Biochemist: Which surface of the target, an MmcQ/YjbR family DNA-binding protein from Bacteroidales, does this nanobody cover?

The target sequence is: MVIFTESLNIEEVRDYCLAKPFVTEDMPFGDGYVTFRIAGKIFCCLPLARGRIVQLKWNPDEFDDVVETYSYVCQAWHWHKRHMIQFDFDESPIPDSVVQMLIDRSYQYVKGRLTKRQKAELGL

The starting nanobody is: QVQLQESGGGLVQAGGSLRLSCAASGRTFSINVMGWFRQAPGKEREFVATIYFSSDSIYYTDSVKGRFTISRDNAKNTVYLQMNSLKPDDTAVYYCAASDKGYVDYRDPIDYDYWGQGTQVTVSS

A model of the two together, with the target as the first chain:
Amino acid sequence: MVIFTESLNIEEVRDYCLAKPFVTEDMPFGDGYVTFRIAGKIFCCLPLARGRIVQLKWNPDEFDDVVETYSYVCQAWHWHKRHMIQFDFDESPIPDSVVQMLIDRSYQYVKGRLTKRQKAELGL
Amino acid sequence: QVQLQESGGGLVQAGGSLRLSCAASGRTFSINVMGWFRQAPGKEREFVATIYFSSDSIYYTDSVKGRFTISRDNAKNTVYLQMNSLKPDDTAVYYCAASDKGYVDYRDPIDYDYWGQGTQVTVSS
């Protein structure tokens, strides 16, 4: 285990998600699963019961590219195939900038898929 | 695989009621969530109501709360949408959807694996 596995912790990931516009937090699945939503749609899940894992909604058309680019990124278990990726801070060091970029892309992907009504309600 | 078949749509006057049914067939033992979406002409498909089979948690979009009720039978492979106090704005094709995944965002249609062909509901003034 390399020293950089602790550069961004799960609490900092939570704070990063909550700082984004229009984000809400809930635990819809129980079992210590925290989700972050924009306009009610999930973009990030922290399965705290399973360890230091971040799960992110992902554009399925971009799934192969992200998993080929980042060795520590894989399909998220228990979600719709190819629609969620995950990474585990305990398996590999991950640069803070990459963590934030992956979260940002997930957020923007879900934000772009909001209905016209939902976007209008948010002033988007 | 799972196949979904909606029924119960039709033409009704405002203030009236309809009951939609969605029968699931095939490998139904794995279904974890079933719900209803609707799409009006020129609009995007939107969430209406969902029931999670593992927890019996039920969720509705705000515009139908108090008017629509989702339920399921004891066999747990058929869900119903009782639609009361119908308004012209409820006019749409109603789609049944289901997923066999452990985690599903009930509001996000991309999370659902299986879809019916839809049943038309038309509410006249």

Structural biologist: It covers an aromatic patch formed by target Phe29, Tyr33, His78 and Trp79, and a basic patch including Arg37, Lys57 and Arg113, mostly through its CDR3 loop. Numbering runs sequentially along each chain, without an antibody scheme. All structures and binding effects here are computed, not measured.

Biochemist: What about swapping the binder's aspartate 113, which hydrogen-bonds to target His80, to glutamine?

Structural biologist: That design ranks higher and becomes the reference, which we build on and compare against. Glutamine rests against His80, which gains a hydrogen bond to the backbone of binder Ile110. A neutral neighbor may let the histidine settle better.

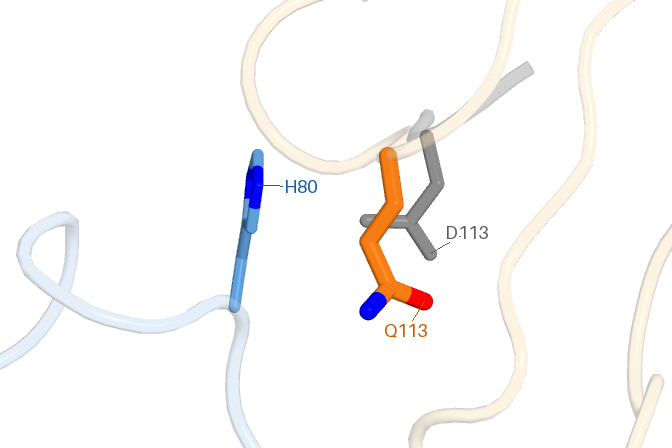
Aspartate 113 to glutamine beside target His80, with the old side chain gray, the new one orange and target residues blue. Throughout, dashed lines are the polar contacts of just the one model drawn; a bond that most other predictions lack is treated as absent in the text.

Biochemist: Binder Tyr112 only grazes target His80. What does tyrosine 112 to glutamine do?

Structural biologist: Predicted binding is weaker, so tyrosine stays. Glutamine makes no lasting target contact. The contacts explain little, though the ring might support the loop's shape.

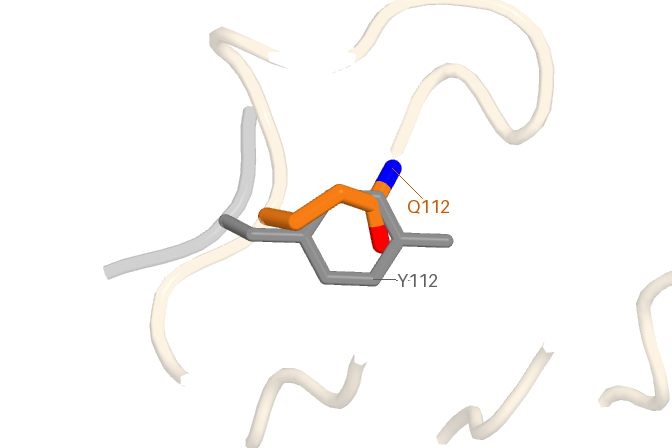
Tyrosine 112 to glutamine, with no target residue near enough to draw.

Biochemist: Binder Tyr103 sits in the aromatic patch, hydrogen-bonded to target Tyr33, while binder Arg107 contacts target Gly40, near Arg37. How about tyrosine 103 to phenylalanine with arginine 107 to leucine?

Structural biologist: The pair is predicted to be helpful and joins the reference. Phenylalanine keeps the aromatic packing without the Tyr33 bond, and leucine lies against Gly40 without arginine's bond to its backbone. Relieving repulsion from Arg37 is a plausible reason, but neither swap is isolated.

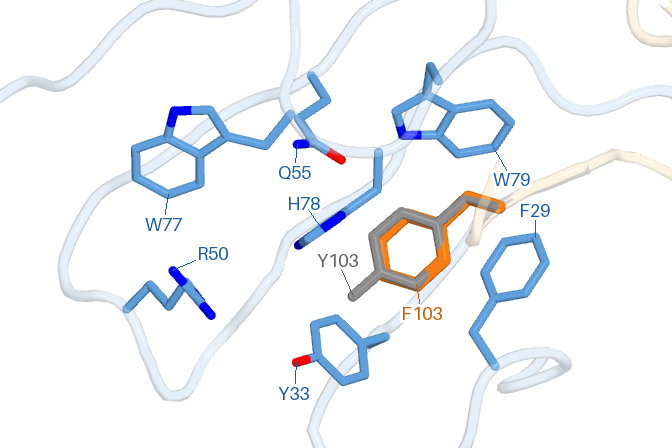
Tyrosine 103 to phenylalanine among target Phe29, Tyr33, His78 and Trp79.

Biochemist: Take phenylalanine 103 to tryptophan in that patch, plus glutamine 113 to tyrosine against target His80. What happens?

Structural biologist: The design ranks far lower, and both swaps are dropped. Tryptophan additionally reaches target Cys45, Pro47 and Trp77, and tyrosine still meets His80. However, binder Gly102 loses its backbone bond to target His78, and the binder's Ile110 backbone switches from target His80 to His83. The added bulk may displace the loop.

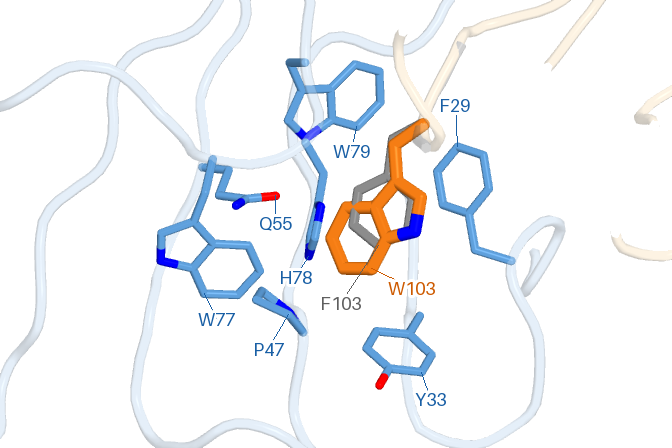
Phenylalanine 103 to tryptophan among target Phe29, Tyr33, Pro47, Trp77 and Trp79.

Biochemist: From those same contacts, what about phenylalanine 103 to tyrosine with glutamine 113 to aspartate?

Structural biologist: Predicted binding is much weaker, so the reference stands. The side-chain bonds to target Tyr33 and His80 return, but the binder's Ile110 backbone again trades His80 for His83. I suspect the aspartate, since replacing it alone is predicted to help, though the two effects aren't separated here.

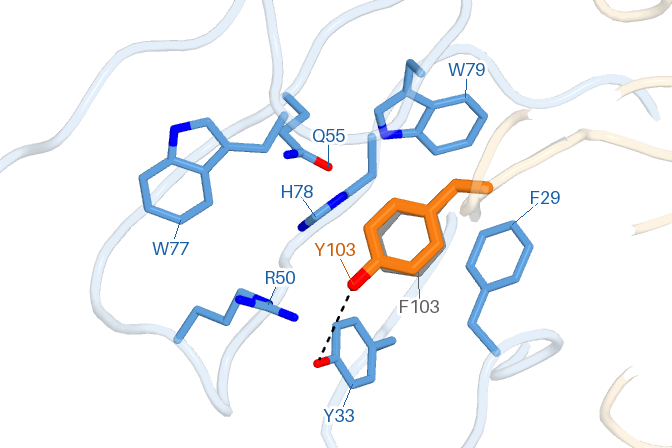
Phenylalanine 103 to tyrosine near target Phe29, Tyr33, His78 and Trp79.

Biochemist: And tyrosine 112 to serine, where the ring just brushes target His80?

Structural biologist: It is predicted to be harmful and isn't kept. Serine brushes His80 too, so the contacts offer no explanation. With glutamine also ranking lower, a structural role for the ring seems plausible.

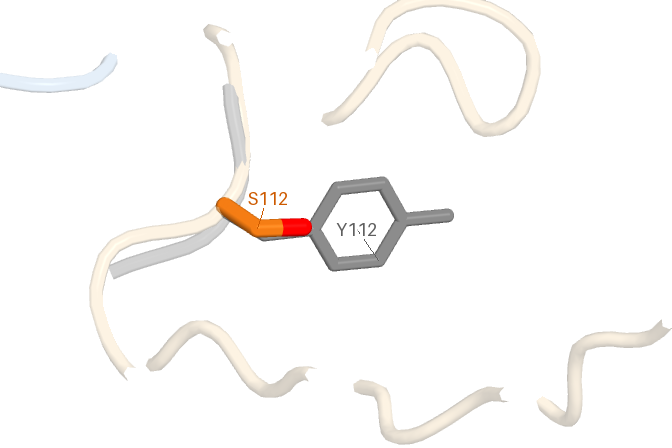
Tyrosine 112 to serine, with no target residue within drawing distance.

Biochemist: In CDR2, binder Tyr52 lightly touches target Phe29. What comes of tyrosine 52 to lysine?

Structural biologist: It is predicted to be harmless, ranking about the same, and the reference keeps tyrosine. Lysine hydrogen-bonds to the backbone of target Pro28, perhaps gaining only enough to offset the lost ring.

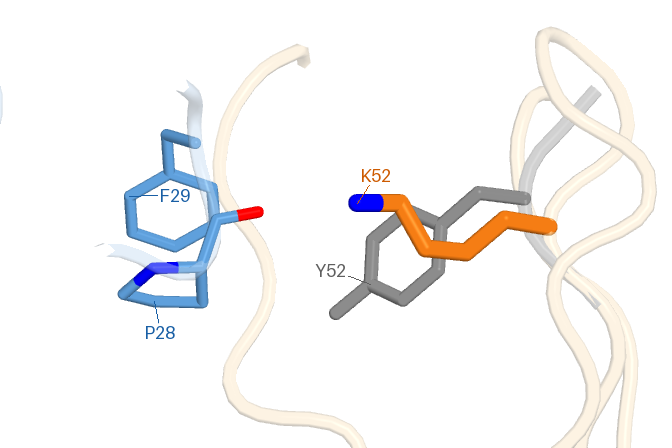
Tyrosine 52 to lysine beside target Pro28 and Phe29.

Biochemist: Binder Asp105 forms a salt bridge with target Arg37 and a hydrogen bond to the backbone of target Ile42. How does aspartate 105 to glutamine fare?

Structural biologist: It ranks far lower and is discarded. The prediction cannot place the nanobody reliably, so there are no new contacts to describe. A short carboxylate probably satisfies both partners in a way the longer, neutral amide cannot.

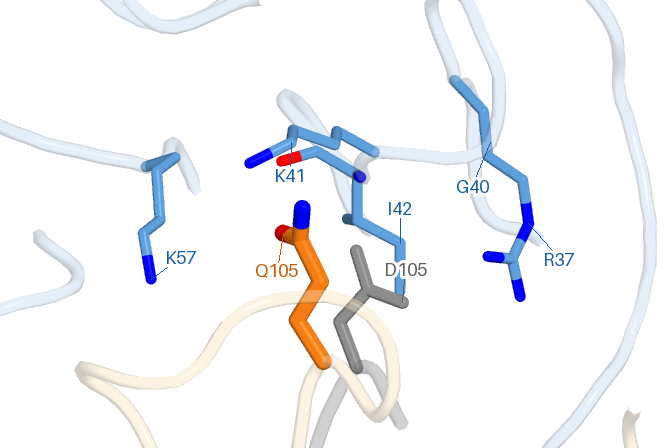
Aspartate 105 to glutamine with target Arg37, Lys41, Ile42 and Lys57.

Biochemist: What about phenylalanine 103 to glutamate, replacing the ring that lies in the target's aromatic patch?

Structural biologist: This design is predicted to bind more weakly, so phenylalanine remains. Glutamate keeps the backbone bond to target His78 and touches Phe29 and Trp79, but loses Tyr33. Burying a charge among these rings is likely costly.

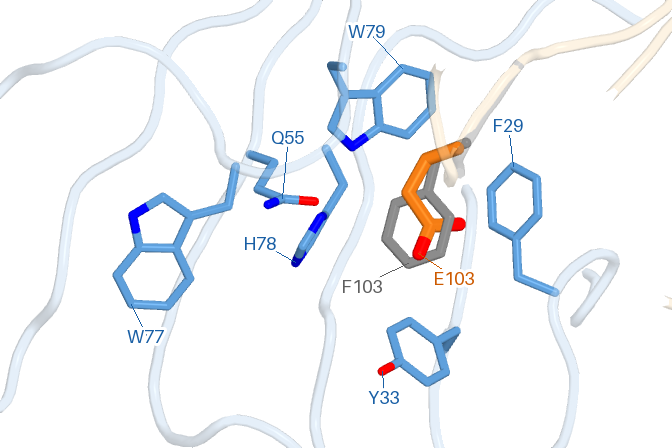
Phenylalanine 103 to glutamate among target Phe29, Tyr33, His78 and Trp79.

Biochemist: Consider glycine 102 to proline, phenylalanine 103 to tyrosine, valine 104 to alanine and leucine 107 to asparagine. On the target, the old residues respectively bond to the His78 backbone, occupy the aromatic patch, skim Phe29 and Trp79, and lean on Gly40. What is the result?

Structural biologist: Predicted binding is stronger, and all four enter the reference. Proline packs against His78 in place of glycine's bond, tyrosine bonds to target Tyr33, alanine stays peripheral, and asparagine bonds to the Gly40 backbone. Binder Tyr52, Tyr59 and Lys101 also gain contacts with target Phe29, Pro28 and His78, respectively. Proline may stiffen the loop in a suitable shape, but the credit belongs to the group.

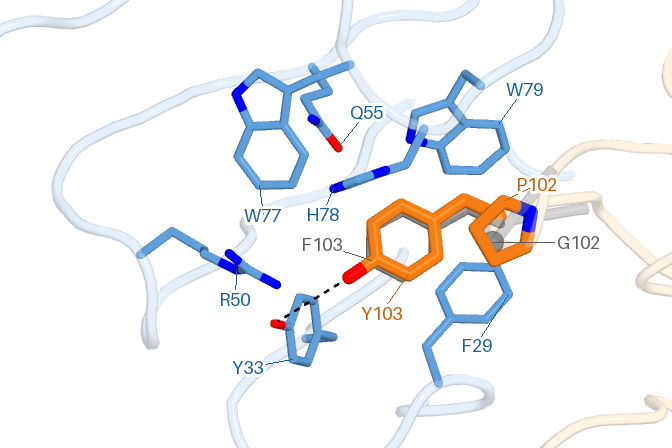
Phenylalanine 103 to tyrosine and glycine 102 to proline near target Phe29, Tyr33, His78 and Trp79.

Biochemist: Binder Ile110 rests on target His83 and Arg113, its backbone bonded to His80. And isoleucine 110 to valine?

Structural biologist: The ranking is essentially unchanged, and the reference retains isoleucine. Valine preserves those contacts, suggesting the extra carbon matters little. Elsewhere, binder Tyr59 loses its bond to target Pro28.

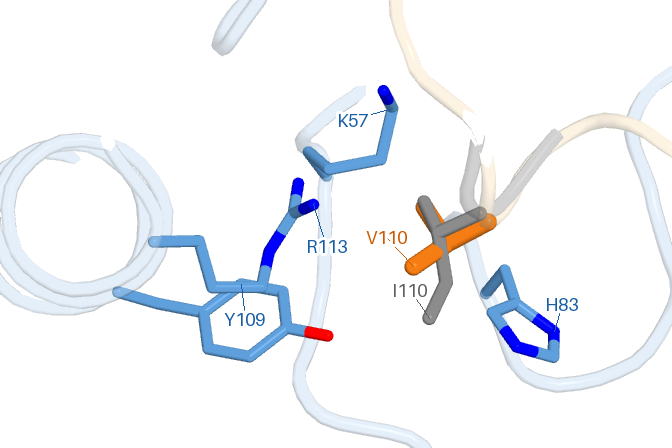
Isoleucine 110 to valine beside target Lys57, His83 and Arg113.

Biochemist: Binder Ser57 has no persistent partner on the target. What does serine 57 to arginine do?

Structural biologist: The design is predicted to bind more tightly and becomes the reference. Arginine just reaches the target loop from Pro28 to Asp31. Attraction to Asp31 might contribute, although such faint contacts leave the reason uncertain.

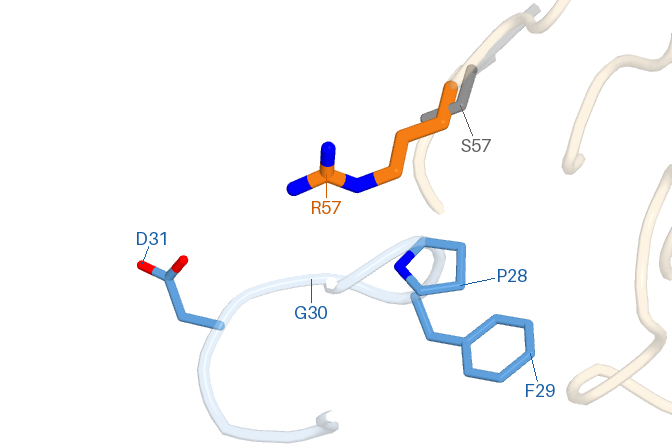
Serine 57 to arginine alongside target Pro28, Phe29, Gly30 and Asp31.

Biochemist: What about tyrosine 59 to asparagine, aspartate 105 to leucine and tyrosine 106 to phenylalanine? On the target, the first tyrosine bonds to Pro28, the aspartate holds Arg37 and Ile42, and the second tyrosine lies against Pro28 and Arg37.

Structural biologist: Together they are predicted to be very harmful, and none is kept. No dependable bound arrangement emerges. Losing the carboxylate is the likeliest cause, given the glutamine result at 105, but the other swaps may contribute.

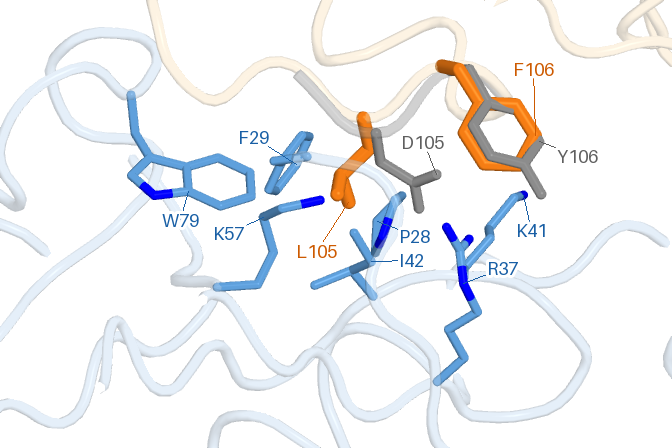
Aspartate 105 to leucine and tyrosine 106 to phenylalanine, overlaid on the reference pose near target Pro28, Arg37 and Ile42.

Biochemist: Binder Phe53 makes no sustained target contact. How does phenylalanine 53 to leucine compare?

Structural biologist: Predicted binding is about the same, so the reference stays. Leucine doesn't engage the target either, which probably explains it, although binder Arg57 now settles against target Phe29.

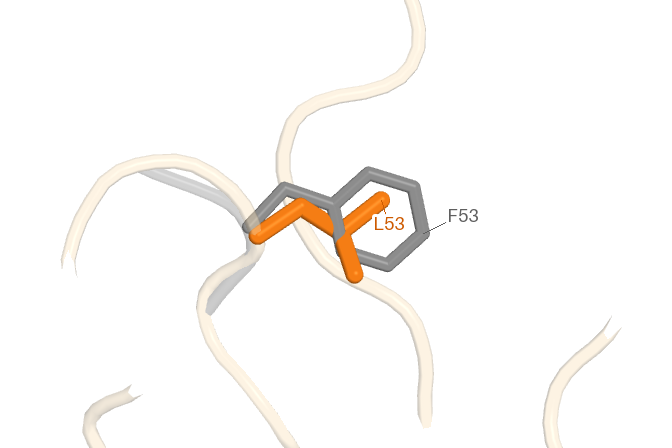
Phenylalanine 53 to leucine, with no target residue close enough to show.

Biochemist: Binder Ser55 lacks a steady partner, Tyr106 meets target Pro28 and Arg37, and Ile110 meets target His80, His83 and Arg113. What follows from serine 55 to asparagine, tyrosine 106 to glycine and isoleucine 110 to valine?

Structural biologist: This design ranks higher and takes over as the reference. Asparagine bonds to the Pro28 backbone, glycine gives up the ring's contacts, and valine keeps isoleucine's. Binder Tyr52 and Arg57 now press against Pro28, and that arginine bonds to the backbone of target Met27. Binder Tyr59 loses its Pro28 bond, and binder Lys101 leaves target His78. Removing the ring may let CDR2 approach, but that effect isn't isolated.

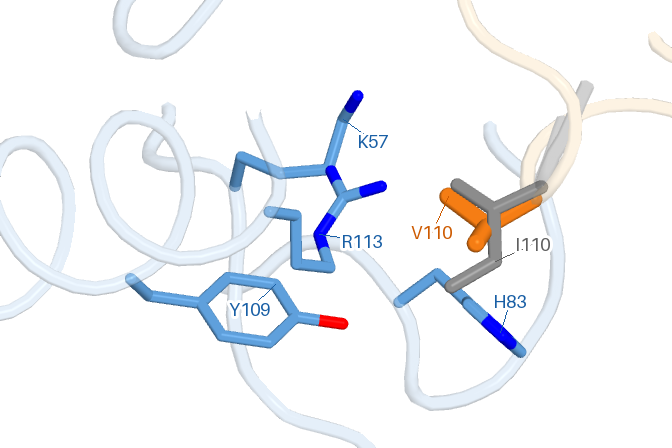
Isoleucine 110 to valine with target Lys57, His83, Tyr109 and Arg113.

Biochemist: Binder Asn107 bonds to the backbone of target Gly40, and binder Asp111 pairs with target Lys57. What about asparagine 107 to glutamate with aspartate 111 to glutamine?

Structural biologist: The design is predicted to bind far more weakly, so neither carries forward. Glutamate forms a salt bridge with target Arg37, but glutamine only grazes Lys57, which now pairs with binder Asp105. Binder Val110 loses its hold on target His80 and Arg113. The new salt bridges apparently cannot make up for loosening this end of the loop, though either swap could be responsible.

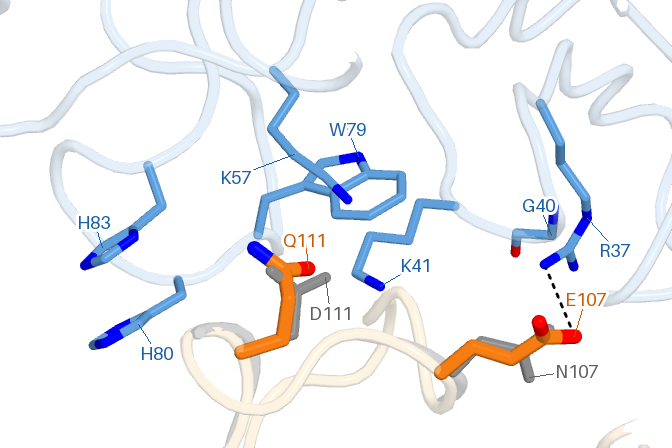
Asparagine 107 to glutamate and aspartate 111 to glutamine near target Arg37, Gly40, Lys57 and His83.

Biochemist: Which design is best overall?

Structural biologist: The reference carrying Asn55, Arg57, Pro102, Ala104, Gly106, Asn107, Val110 and Gln113. It ranks far higher than the start, with a confidently predicted interface.

Its sequence is: QVQLQESGGGLVQAGGSLRLSCAASGRTFSINVMGWFRQAPGKEREFVATIYFSNDRIYYTDSVKGRFTISRDNAKNTVYLQMNSLKPDDTAVYYCAASDKPYADGNDPVDYQYWGQGTQVTVSS

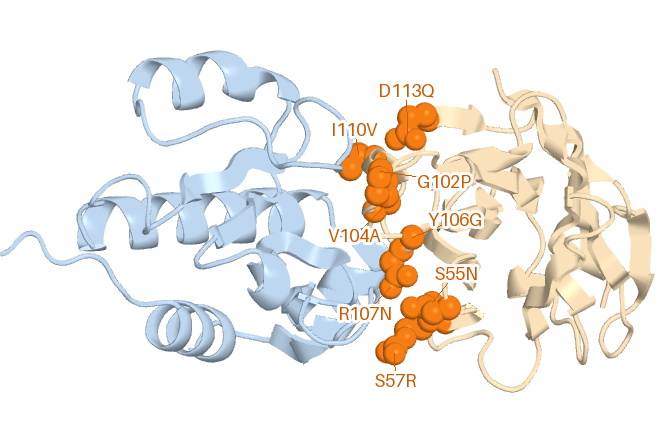
The whole final complex, with the target pale blue, the binder pale orange and side chains that differ from the start as orange spheres.

Biochemist: So what does this target want from a binder?

Structural biologist: The predictions favor acidic side chains facing the basic patch: binder Asp105 with target Arg37, Asp108 with target Lys57 and Arg113, and Asp111 with target Lys57. The binder's framework adds Glu46 against target Arg117. For the aromatic patch, they favor tyrosine or phenylalanine at binder position 103, its backbone bonded to target His78.

Around that core, the favored binder has glutamine at 113, tyrosine at 112, isoleucine or valine at 110, and Arg57 reaching toward the target's Pro28 loop. Proline at 102 and a neutral residue at 107 are supported only in combination with other swaps. The predictions argue against removing the carboxylate at 105, putting one at 103, enlarging 103 and 113 together, or moving the negative charge from 111 to 107.